# Designing an antibody against a TfoX N-terminal domain-containing protein

The target is a bacterial TfoX N-terminal domain-containing protein.

Target sequence: MSSDPGFLEYVLDQLAMGPELEHKRLFGEYGLWLDGRIVALVCDDQLLVKPTDAGRELLGGAPPEVPPYPEARGWLLVEDLDDGEALRRLLRGTAAALPVAKGRKTRR

Starting antibody Fv, numbered sequentially along each chain: VH: QVQLVQSGAEVKKPGASVKVSCKASGYTFTKYLIHWVRQAPGQGLEWMGYIDPENGETKYNEKFRGKATMTSDTSASTAYMELSSLRSDDTAVYYCARLARLGPGMDYWGQGTTVTVSS VL: DIVMTQSPSTLSASVGDRVTITCKASQDVDFLLAWYQQKPGKAPKLLISDADNLMSGVPSRFSGSGSGTEFTLTISSLQPDDFATYFCQQGYDEPLTFGQGTKLEIK

Predicted starting complex, target first:
Amino acid sequence: MSSDPGFLEYVLDQLAMGPELEHKRLFGEYGLWLDGRIVALVCDDQLLVKPTDAGRELLGGAPPEVPPYPEARGWLLVEDLDDGEALRRLLRGTAAALPVAKGRKTRR
Amino acid sequence: QVQLVQSGAEVKKPGASVKVSCKASGYTFTKYLIHWVRQAPGQGLEWMGYIDPENGETKYNEKFRGKATMTSDTSASTAYMELSSLRSDDTAVYYCARLARLGPGMDYWGQGTTVTVSS
Amino acid sequence: DIVMTQSPSTLSASVGDRVTITCKASQDVDFLLAWYQQKPGKAPKLLISDADNLMSGVPSRFSGSGSGTEFTLTISSLQPDDFATYFCQQGYDEPLTFGQGTKLEIK
Repeated sequence: MSSDPGFLEYVLDQLAMGPELEHKRLFGEYGLWLDGRIVALVCDDQLLVKPTDAGRELLGGAPPEVPPYPEARGWLLVEDLDDGEALRRLLRGTAAALPVAKGRKTRR
Repeated sequence: QVQLVQSGAEVKKPGASVKVSCKASGYTFTKYLIHWVRQAPGQGLEWMGYIDPENGETKYNEKFRGKATMTSDTSASTAYMELSSLRSDDTAVYYCARLARLGPGMDYWGQGTTVTVSS
Repeated sequence: DIVMTQSPSTLSASVGDRVTITCKASQDVDFLLAWYQQKPGKAPKLLISDADNLMSGVPSRFSGSGSGTEFTLTISSLQPDDFATYFCQQGYDEPLTFGQGTKLEIK
């Protein structure tokens, strides 16, 4: 088992985003979705946020980057899980910075 | 380096069962899921399910629920898949593969085990 | 189940050609797409993970692109070693599903 369900519950409680934030089990880890876009992973009892320049700025410019698996690019490691407002800003800022999926024309 | 070595080819009659082994080396066995994939003659690849060697948790493609049973022995760094009540349409090559966590790809594969079911 | 549809099913090409294989998902799979190469009698070999992440030891002439529902695998200058069957695979939702394959043949 990759991540403890209790850790996931703690992360979700700190975020306190209710149904706005969806989560799904992904092969022993967890993915977090906001606005239909994957924004974060819960891996090895760590919260990893999809890398964007907006996310880096919200985490102080140079957060640690941790690959979710060998040979992957690094994702942004969140070291402080105790500030729910900061976490919410981070996930919302990340979702806002992500491109619309190729082949989807969801709005204009 | 990372290696998955599977047991040898099997020829079985309908109604029998077979247990395929997959011995891992070159990495920490409990840190990665082991997936099973089959390839029937002239067909593509079909995901059967996985086992998490750390805790024994399994997930099955519903098509194979009741047909396949996946287990592991962490002391031997070996995963197993047993196929029961074999039918001729179970004839295929069966692969074990290691999945990196949350990487969608299976980065190392066993050499495959051919199971032939014939009257 | 998420259906993965590859095109073309068979592709004939010459050494040096640029080739493109496409993979379409029946629903959004974000970036969770892998590409494999398989030669006769051998296990598949992972070429690309996360749609565009080239695996170590895979020649740089291979590249991947796309997200959501449409993905491509490109070989910029085809080499003799590249004649094989190629599969895409989504890792977004269970059951994991593969494309039907694209056989790349020498012209």

All structures and binding outcomes here are computed predictions, and none is an experimental measurement.

## Trial 1

If the starting design, our first parent, takes heavy Tyr32→Ile and light Leu96→Phe, it is predicted to bind far less strongly. In the parent, heavy Tyr32 grazes target Pro70 and light Leu96 rests against target Phe27. The mutant cannot be placed reliably on the target. A larger ring may crowd Phe27, but either mutation could be responsible.

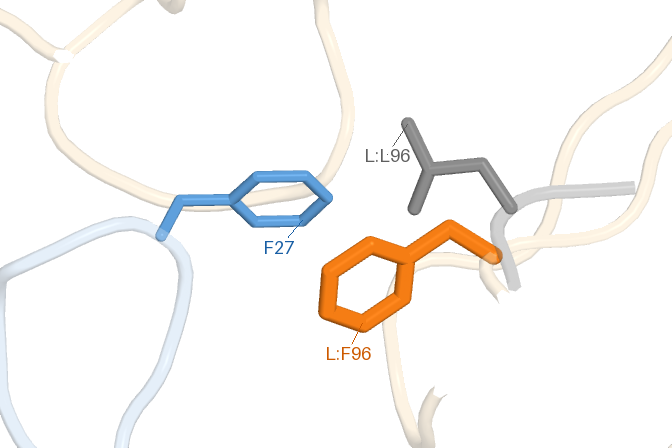
Light Leu96→Phe beside target Phe27, with the old side chain gray, the new one orange and the target blue. The close-ups each come from a single predicted structure, whose polar contacts are dashed; only those that persist from model to model count as bonds in the text.

## Trial 2

Consider light Asp30→Ala: predicted affinity falls sharply relative to the parent. Asp30 lies against target Ile38, hydrogen-bonds to its backbone and forms a salt bridge with target Lys50. Alanine can make neither polar interaction, which probably explains why no dependable binding arrangement emerges. Aspartate stays.

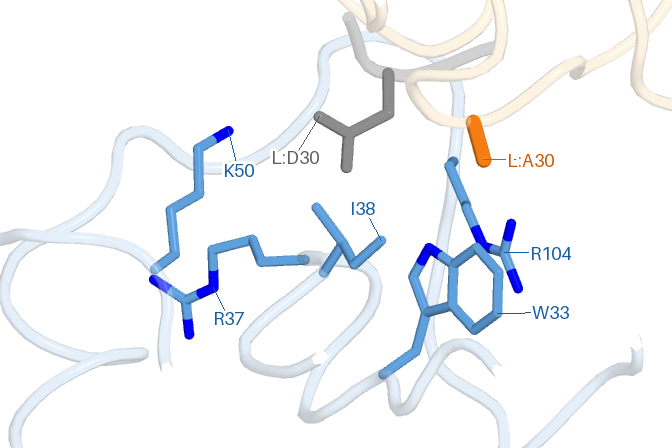
Light Asp30→Ala with target Trp33, Ile38, Lys50 and Arg104.

## Trial 3

After heavy Leu102→Ile, predicted binding improves. Both side chains sit against target Leu26, Glu29, Leu41 and Cys43, and elsewhere light Asp30 gains a salt bridge to target Arg104. Isoleucine branches closer to the backbone, which may settle CDR-H3 better on this largely hydrophobic patch. The mutant becomes the parent.

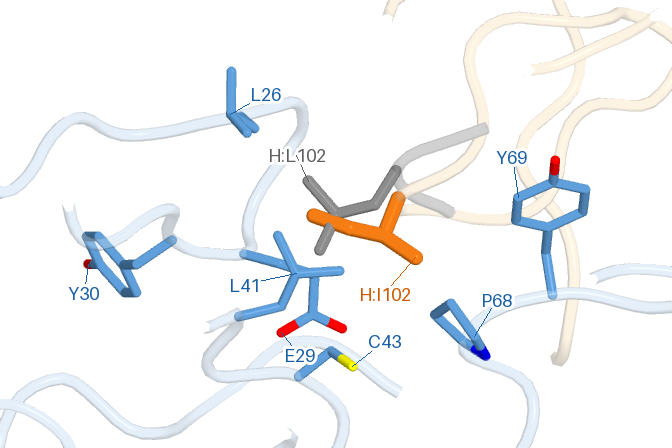
Heavy Leu102→Ile with target Leu26, Glu29, Leu41 and Cys43.

## Trial 4

Against the parent, light Asp30→Ser with light Asp50→Tyr is expected to lose heavily on binding. Asp30 bonds to the target's Ile38 backbone and Arg104, while Asp50 hydrogen-bonds to target Tyr69. The mutant's placement is too uncertain to read contacts from. Serine may be too short or tyrosine too bulky, and neither is kept.

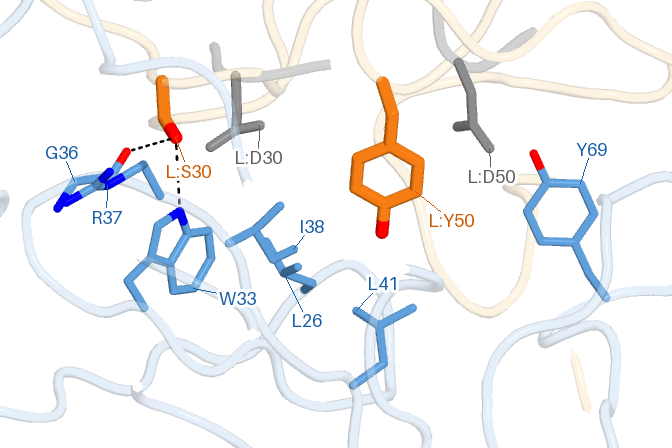
Light Asp30→Ser and Asp50→Tyr with target Trp33, Ile38 and Tyr69.

## Trial 5

Heavy Gly103→Asn, placed in the parent, seems highly favorable to modelled binding. Glycine only brushes target Phe27 and Tyr69, whereas asparagine lies against Tyr69. That contact, or a less flexible CDR-H3, plausibly outweighs the losses: light Asp28 and Asp30 give up salt bridges to target Arg104, and light Ser49 its hydrogen bond to target Tyr69. Asn103 is carried forward.

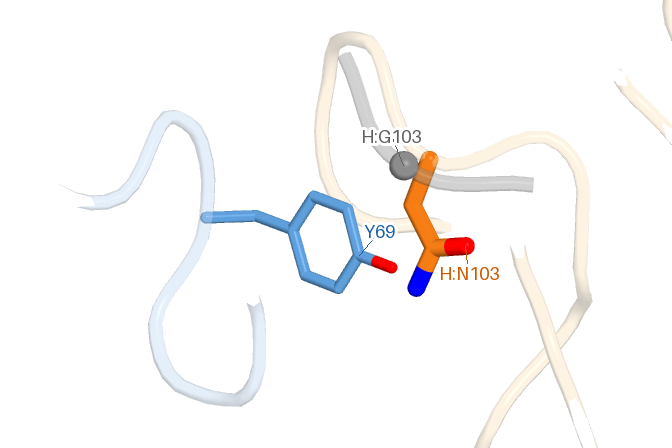
Heavy Gly103→Asn beside target Tyr69.

## Trial 6

If the parent undergoes heavy Tyr32→Phe and heavy Leu99→Ile, the complex is predicted to form less readily. Phe32 meets target Pro70 more fully than tyrosine does, but Ile99 lacks leucine's steady contact with target Phe27. That loss may outweigh the gain, although the pair's effects cannot be separated. Both are dropped.

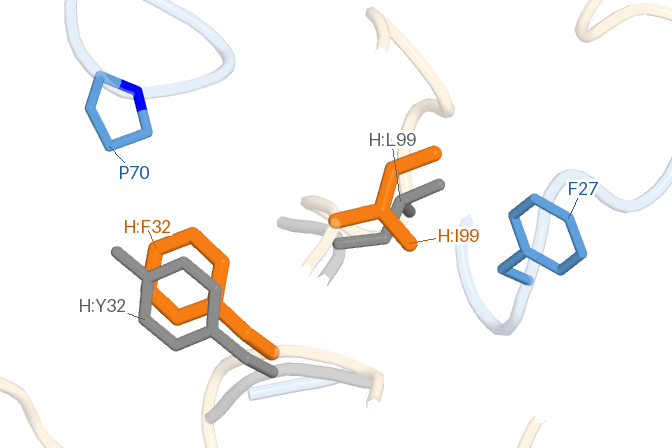
Heavy Tyr32→Phe and Leu99→Ile with target Phe27 and Pro70.

## Trial 7

With heavy Asn103→Tyr and light Tyr92→Leu, the antibody is expected to bind less strongly. Heavy Tyr103 keeps contact with target Tyr69 and reaches Ala72. Light Leu92 still touches target Trp33, but the backbone hydrogen bond from this position to target Lys24 disappears, and light Leu32 leaves target Leu26. The light-chain losses are a possible cause, and the parent stands.

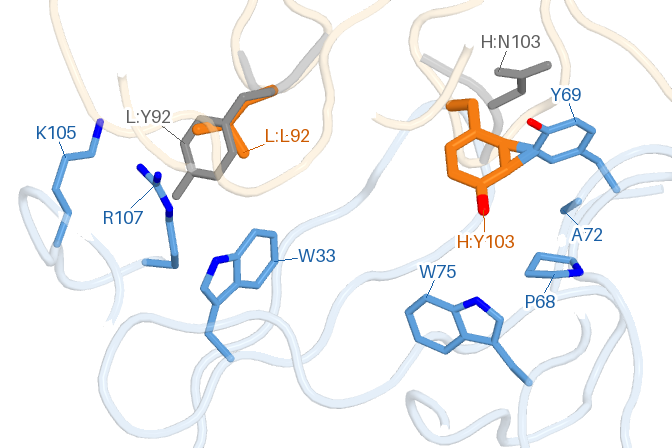
Light Tyr92→Leu and heavy Asn103→Tyr with target Trp33, Tyr69 and Ala72.

## Trial 8

Consider heavy Ile102→Gly, which lowers computed affinity. In this parent, isoleucine covers target Leu26, Leu41 and Pro68, while glycine merely skims target Phe27, Glu29 and Tyr69. Removing the side chain probably leaves the hydrophobic patch unfilled and loosens the loop. Isoleucine stays.

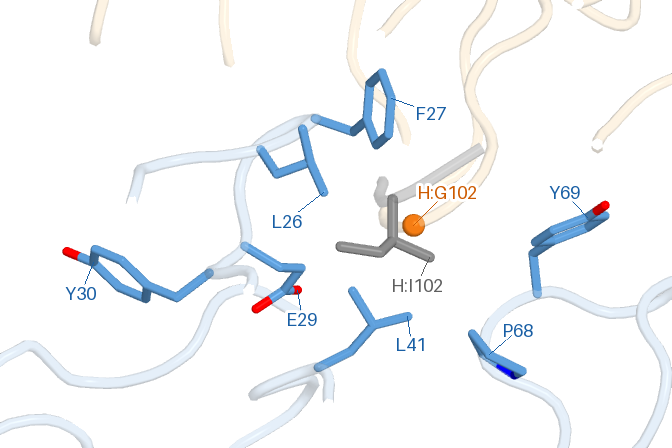
Heavy Ile102→Gly with target Leu26, Phe27, Leu41 and Pro68.

## Trial 9

After heavy Arg101→Val, predicted binding deteriorates greatly. Arginine, in CDR-H3, lies along target Ser2 and Glu29. Valine touches target Phe27, Gly28 and Glu29, and heavy Glu54 loses its hydrogen bond to target Ser2. Arginine's reach and positive charge may suit the area around acidic Glu29, even without a salt bridge. It is retained.

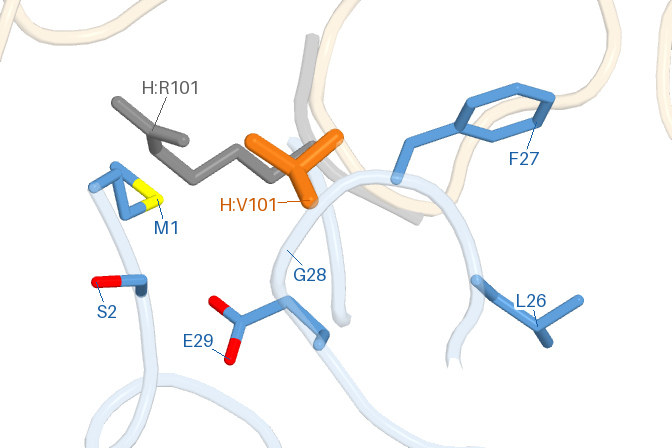
Heavy Arg101→Val with target Ser2, Phe27, Gly28 and Glu29.

## Trial 10

Against the parent, heavy Leu99→Ser with light Phe31→Ile likely loses on predicted binding. Heavy Ser99 no longer holds target Phe27. Light Phe31 touches target Ile38, Lys50 and Trp75, of which isoleucine keeps only Ile38. Both smaller side chains give up contact, so either could contribute, and the pair is set aside.

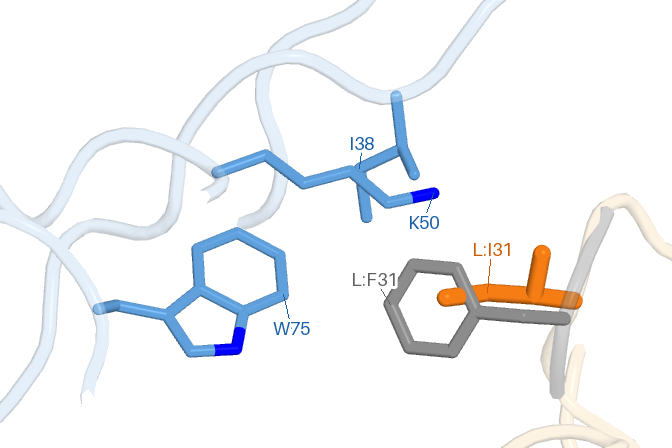
Light Phe31→Ile with target Ile38, Lys50 and Trp75.

## Trial 11

Light Phe31→Ile with light Pro95→Ala appears favorable to computed binding. Ile31 trades the ring's contacts for a glancing one with target Lys50, and neither residue at 95 steadily touches the target, so their own contacts do not explain the gain.

Elsewhere, heavy Tyr50 meets target Phe27, heavy Arg101 hydrogen-bonds to that residue's backbone, and light Asp30 hydrogen-bonds to target Trp33, although light Asp93 loses its salt bridge to target Lys24. Removing proline from CDR-L3 may let the interface resettle. Both mutations enter the parent.

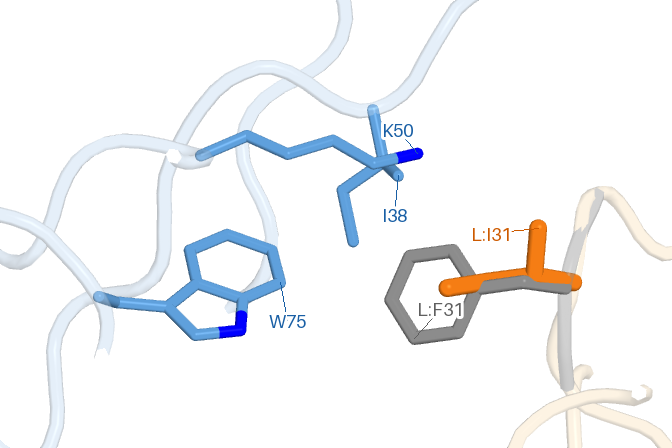
Light Phe31→Ile near target Ile38, Lys50 and Trp75.

## Trial 12

If the parent undergoes light Gly91→Met, the complex is expected to form far less readily. Glycine sits at the edge of contact with target Leu26 and Phe27, and methionine only grazes Leu26. Light Glu94 loses its salt bridge to target Arg25, and heavy Glu54 its bond to the target Ser2 backbone. The added bulk may displace neighboring loops, and glycine stays.

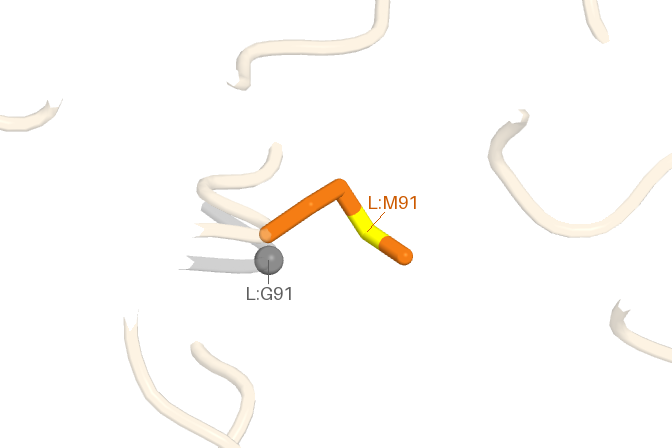
Light Gly91→Met, with no target residue close enough to draw.

## Trial 13

Given heavy Arg101→Trp, the antibody is predicted to bind much less strongly. Tryptophan touches target Ser2, Phe27 and Gly28, but lacks arginine's contact with Glu29 and its hydrogen bond to the Phe27 backbone. The bonds from heavy Glu54 and light Glu94 lost in trial 12 break here too. Size alone apparently cannot replace arginine, which remains.

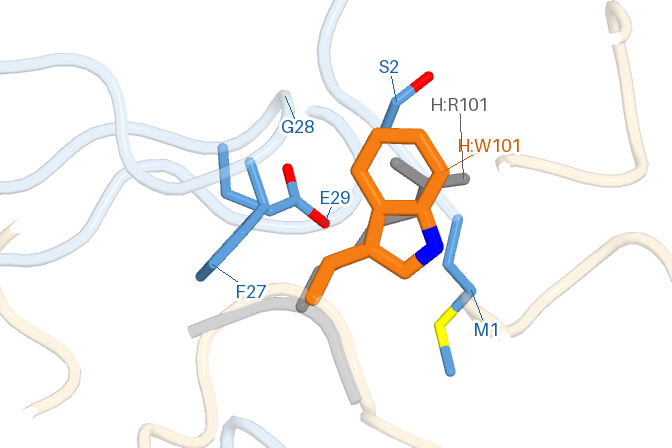
Heavy Arg101→Trp with target Ser2, Phe27, Gly28 and Glu29.

## Trial 14

Consider the reversions heavy Ile102→Leu and light Ala95→Pro. Together they lower predicted affinity. Leucine keeps isoleucine's contacts and adds target Pro68. Proline, like alanine, makes no steady contact, but neighboring light Glu94 loses its bonds to target Arg25 and the Phe27 backbone. This suggests that proline constrains CDR-L3 unhelpfully. Neither reversion is kept.

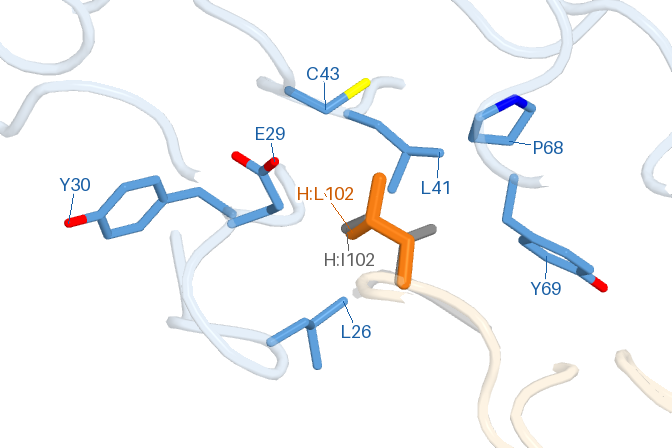
Heavy Ile102→Leu with target Leu26, Glu29, Leu41, Cys43 and Pro68.

## Trial 15

After heavy Arg101→Ser and light Asp30→Met, modelled binding deteriorates severely. Serine preserves the hydrogen bond to the target Phe27 backbone but no longer reaches Ser2. Methionine leans on target Trp33, without aspartate's polar bonds to Trp33, Ile38 and Arg104. The antibody shifts, parting heavy Glu57 from target Arg25 and heavy Asn103 from target Tyr69. Losing either charged side chain could cause this, and the parent stands.

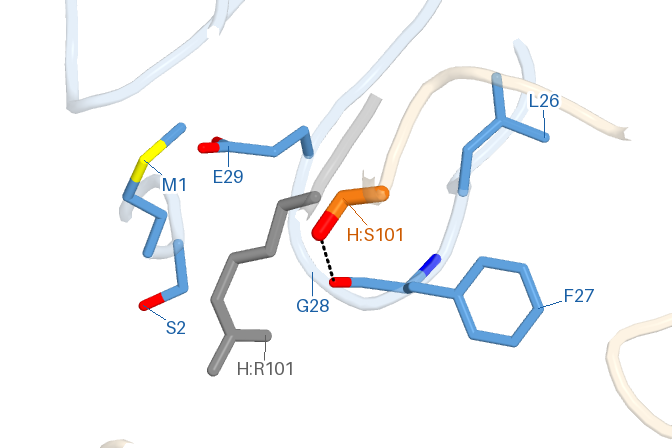
Heavy Arg101→Ser with target Ser2, Phe27 and Glu29.

## Trial 16

Against the parent, heavy Leu99→Gln with heavy Ile102→Leu likely ties on predicted binding. Glutamine maintains contact with target Phe27, unlike isoleucine or serine at this position, and Leu102 again covers the hydrophobic patch. The tie points toward light Pro95 as the liability in trial 14, although Gln99 could be offsetting a cost of Leu102. The parent is unchanged.

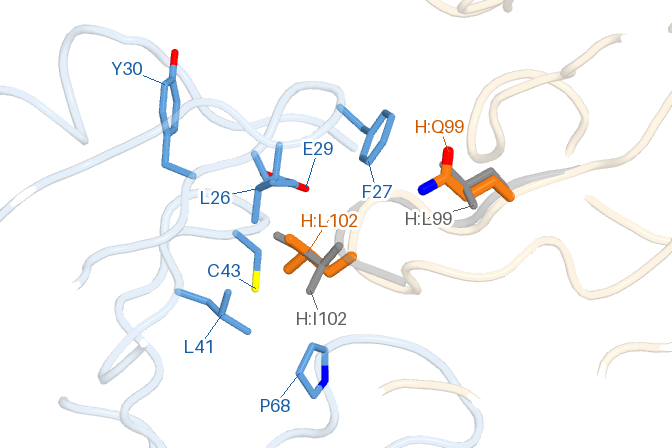
Heavy Ile102→Leu and Leu99→Gln with target Leu26, Phe27, Leu41 and Cys43.

## What this target wants from a binder

The best design comes from trial 11 and carries heavy Leu102→Ile, heavy Gly103→Asn, light Phe31→Ile and light Pro95→Ala. It is predicted to bind far better than the start, with a confidently modelled interface.

Final sequence: VH: QVQLVQSGAEVKKPGASVKVSCKASGYTFTKYLIHWVRQAPGQGLEWMGYIDPENGETKYNEKFRGKATMTSDTSASTAYMELSSLRSDDTAVYYCARLARINPGMDYWGQGTTVTVSS VL: DIVMTQSPSTLSASVGDRVTITCKASQDVDILLAWYQQKPGKAPKLLISDADNLMSGVPSRFSGSGSGTEFTLTISSLQPDDFATYFCQQGYDEALTFGQGTKLEIK

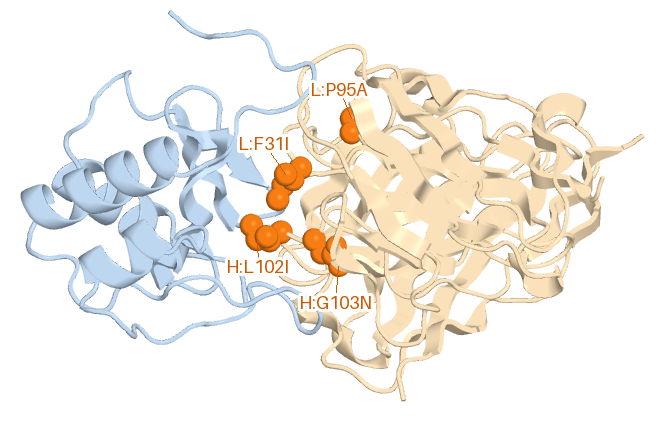
The final complex, with the target pale blue, the antibody pale orange and the side chains that differ from the start as orange spheres.

The predictions favor surrounding target Phe27, here with heavy Leu33, His35, Tyr50, Leu99 and Arg101 and light Glu94. In CDR-H3 they favor long, positively charged arginine at 101, a branched hydrophobic residue at 102 against target Leu26, Leu41 and Cys43, and asparagine at 103 against target Tyr69. Heavy position 99 appears to need a side chain that reaches Phe27, as leucine and glutamine do.

On the light chain, they favor Asp30, whose hydrogen bond to the target Ile38 backbone persists while its salt bridges vary. Light Asp50 against target Tyr69, light Tyr92 against target Trp33, and light Ile31 with Ala95 also look preferable, though only paired mutations support them. Acidic heavy Glu57 and light Glu94, Asp28 and Asp52 complement the target's Arg25, Arg104 and Arg73.

The predictions argue against removing the carboxylate at light 30, adding bulk at light 91, replacing heavy Arg101 with an uncharged residue, or stripping the side chain from heavy 102.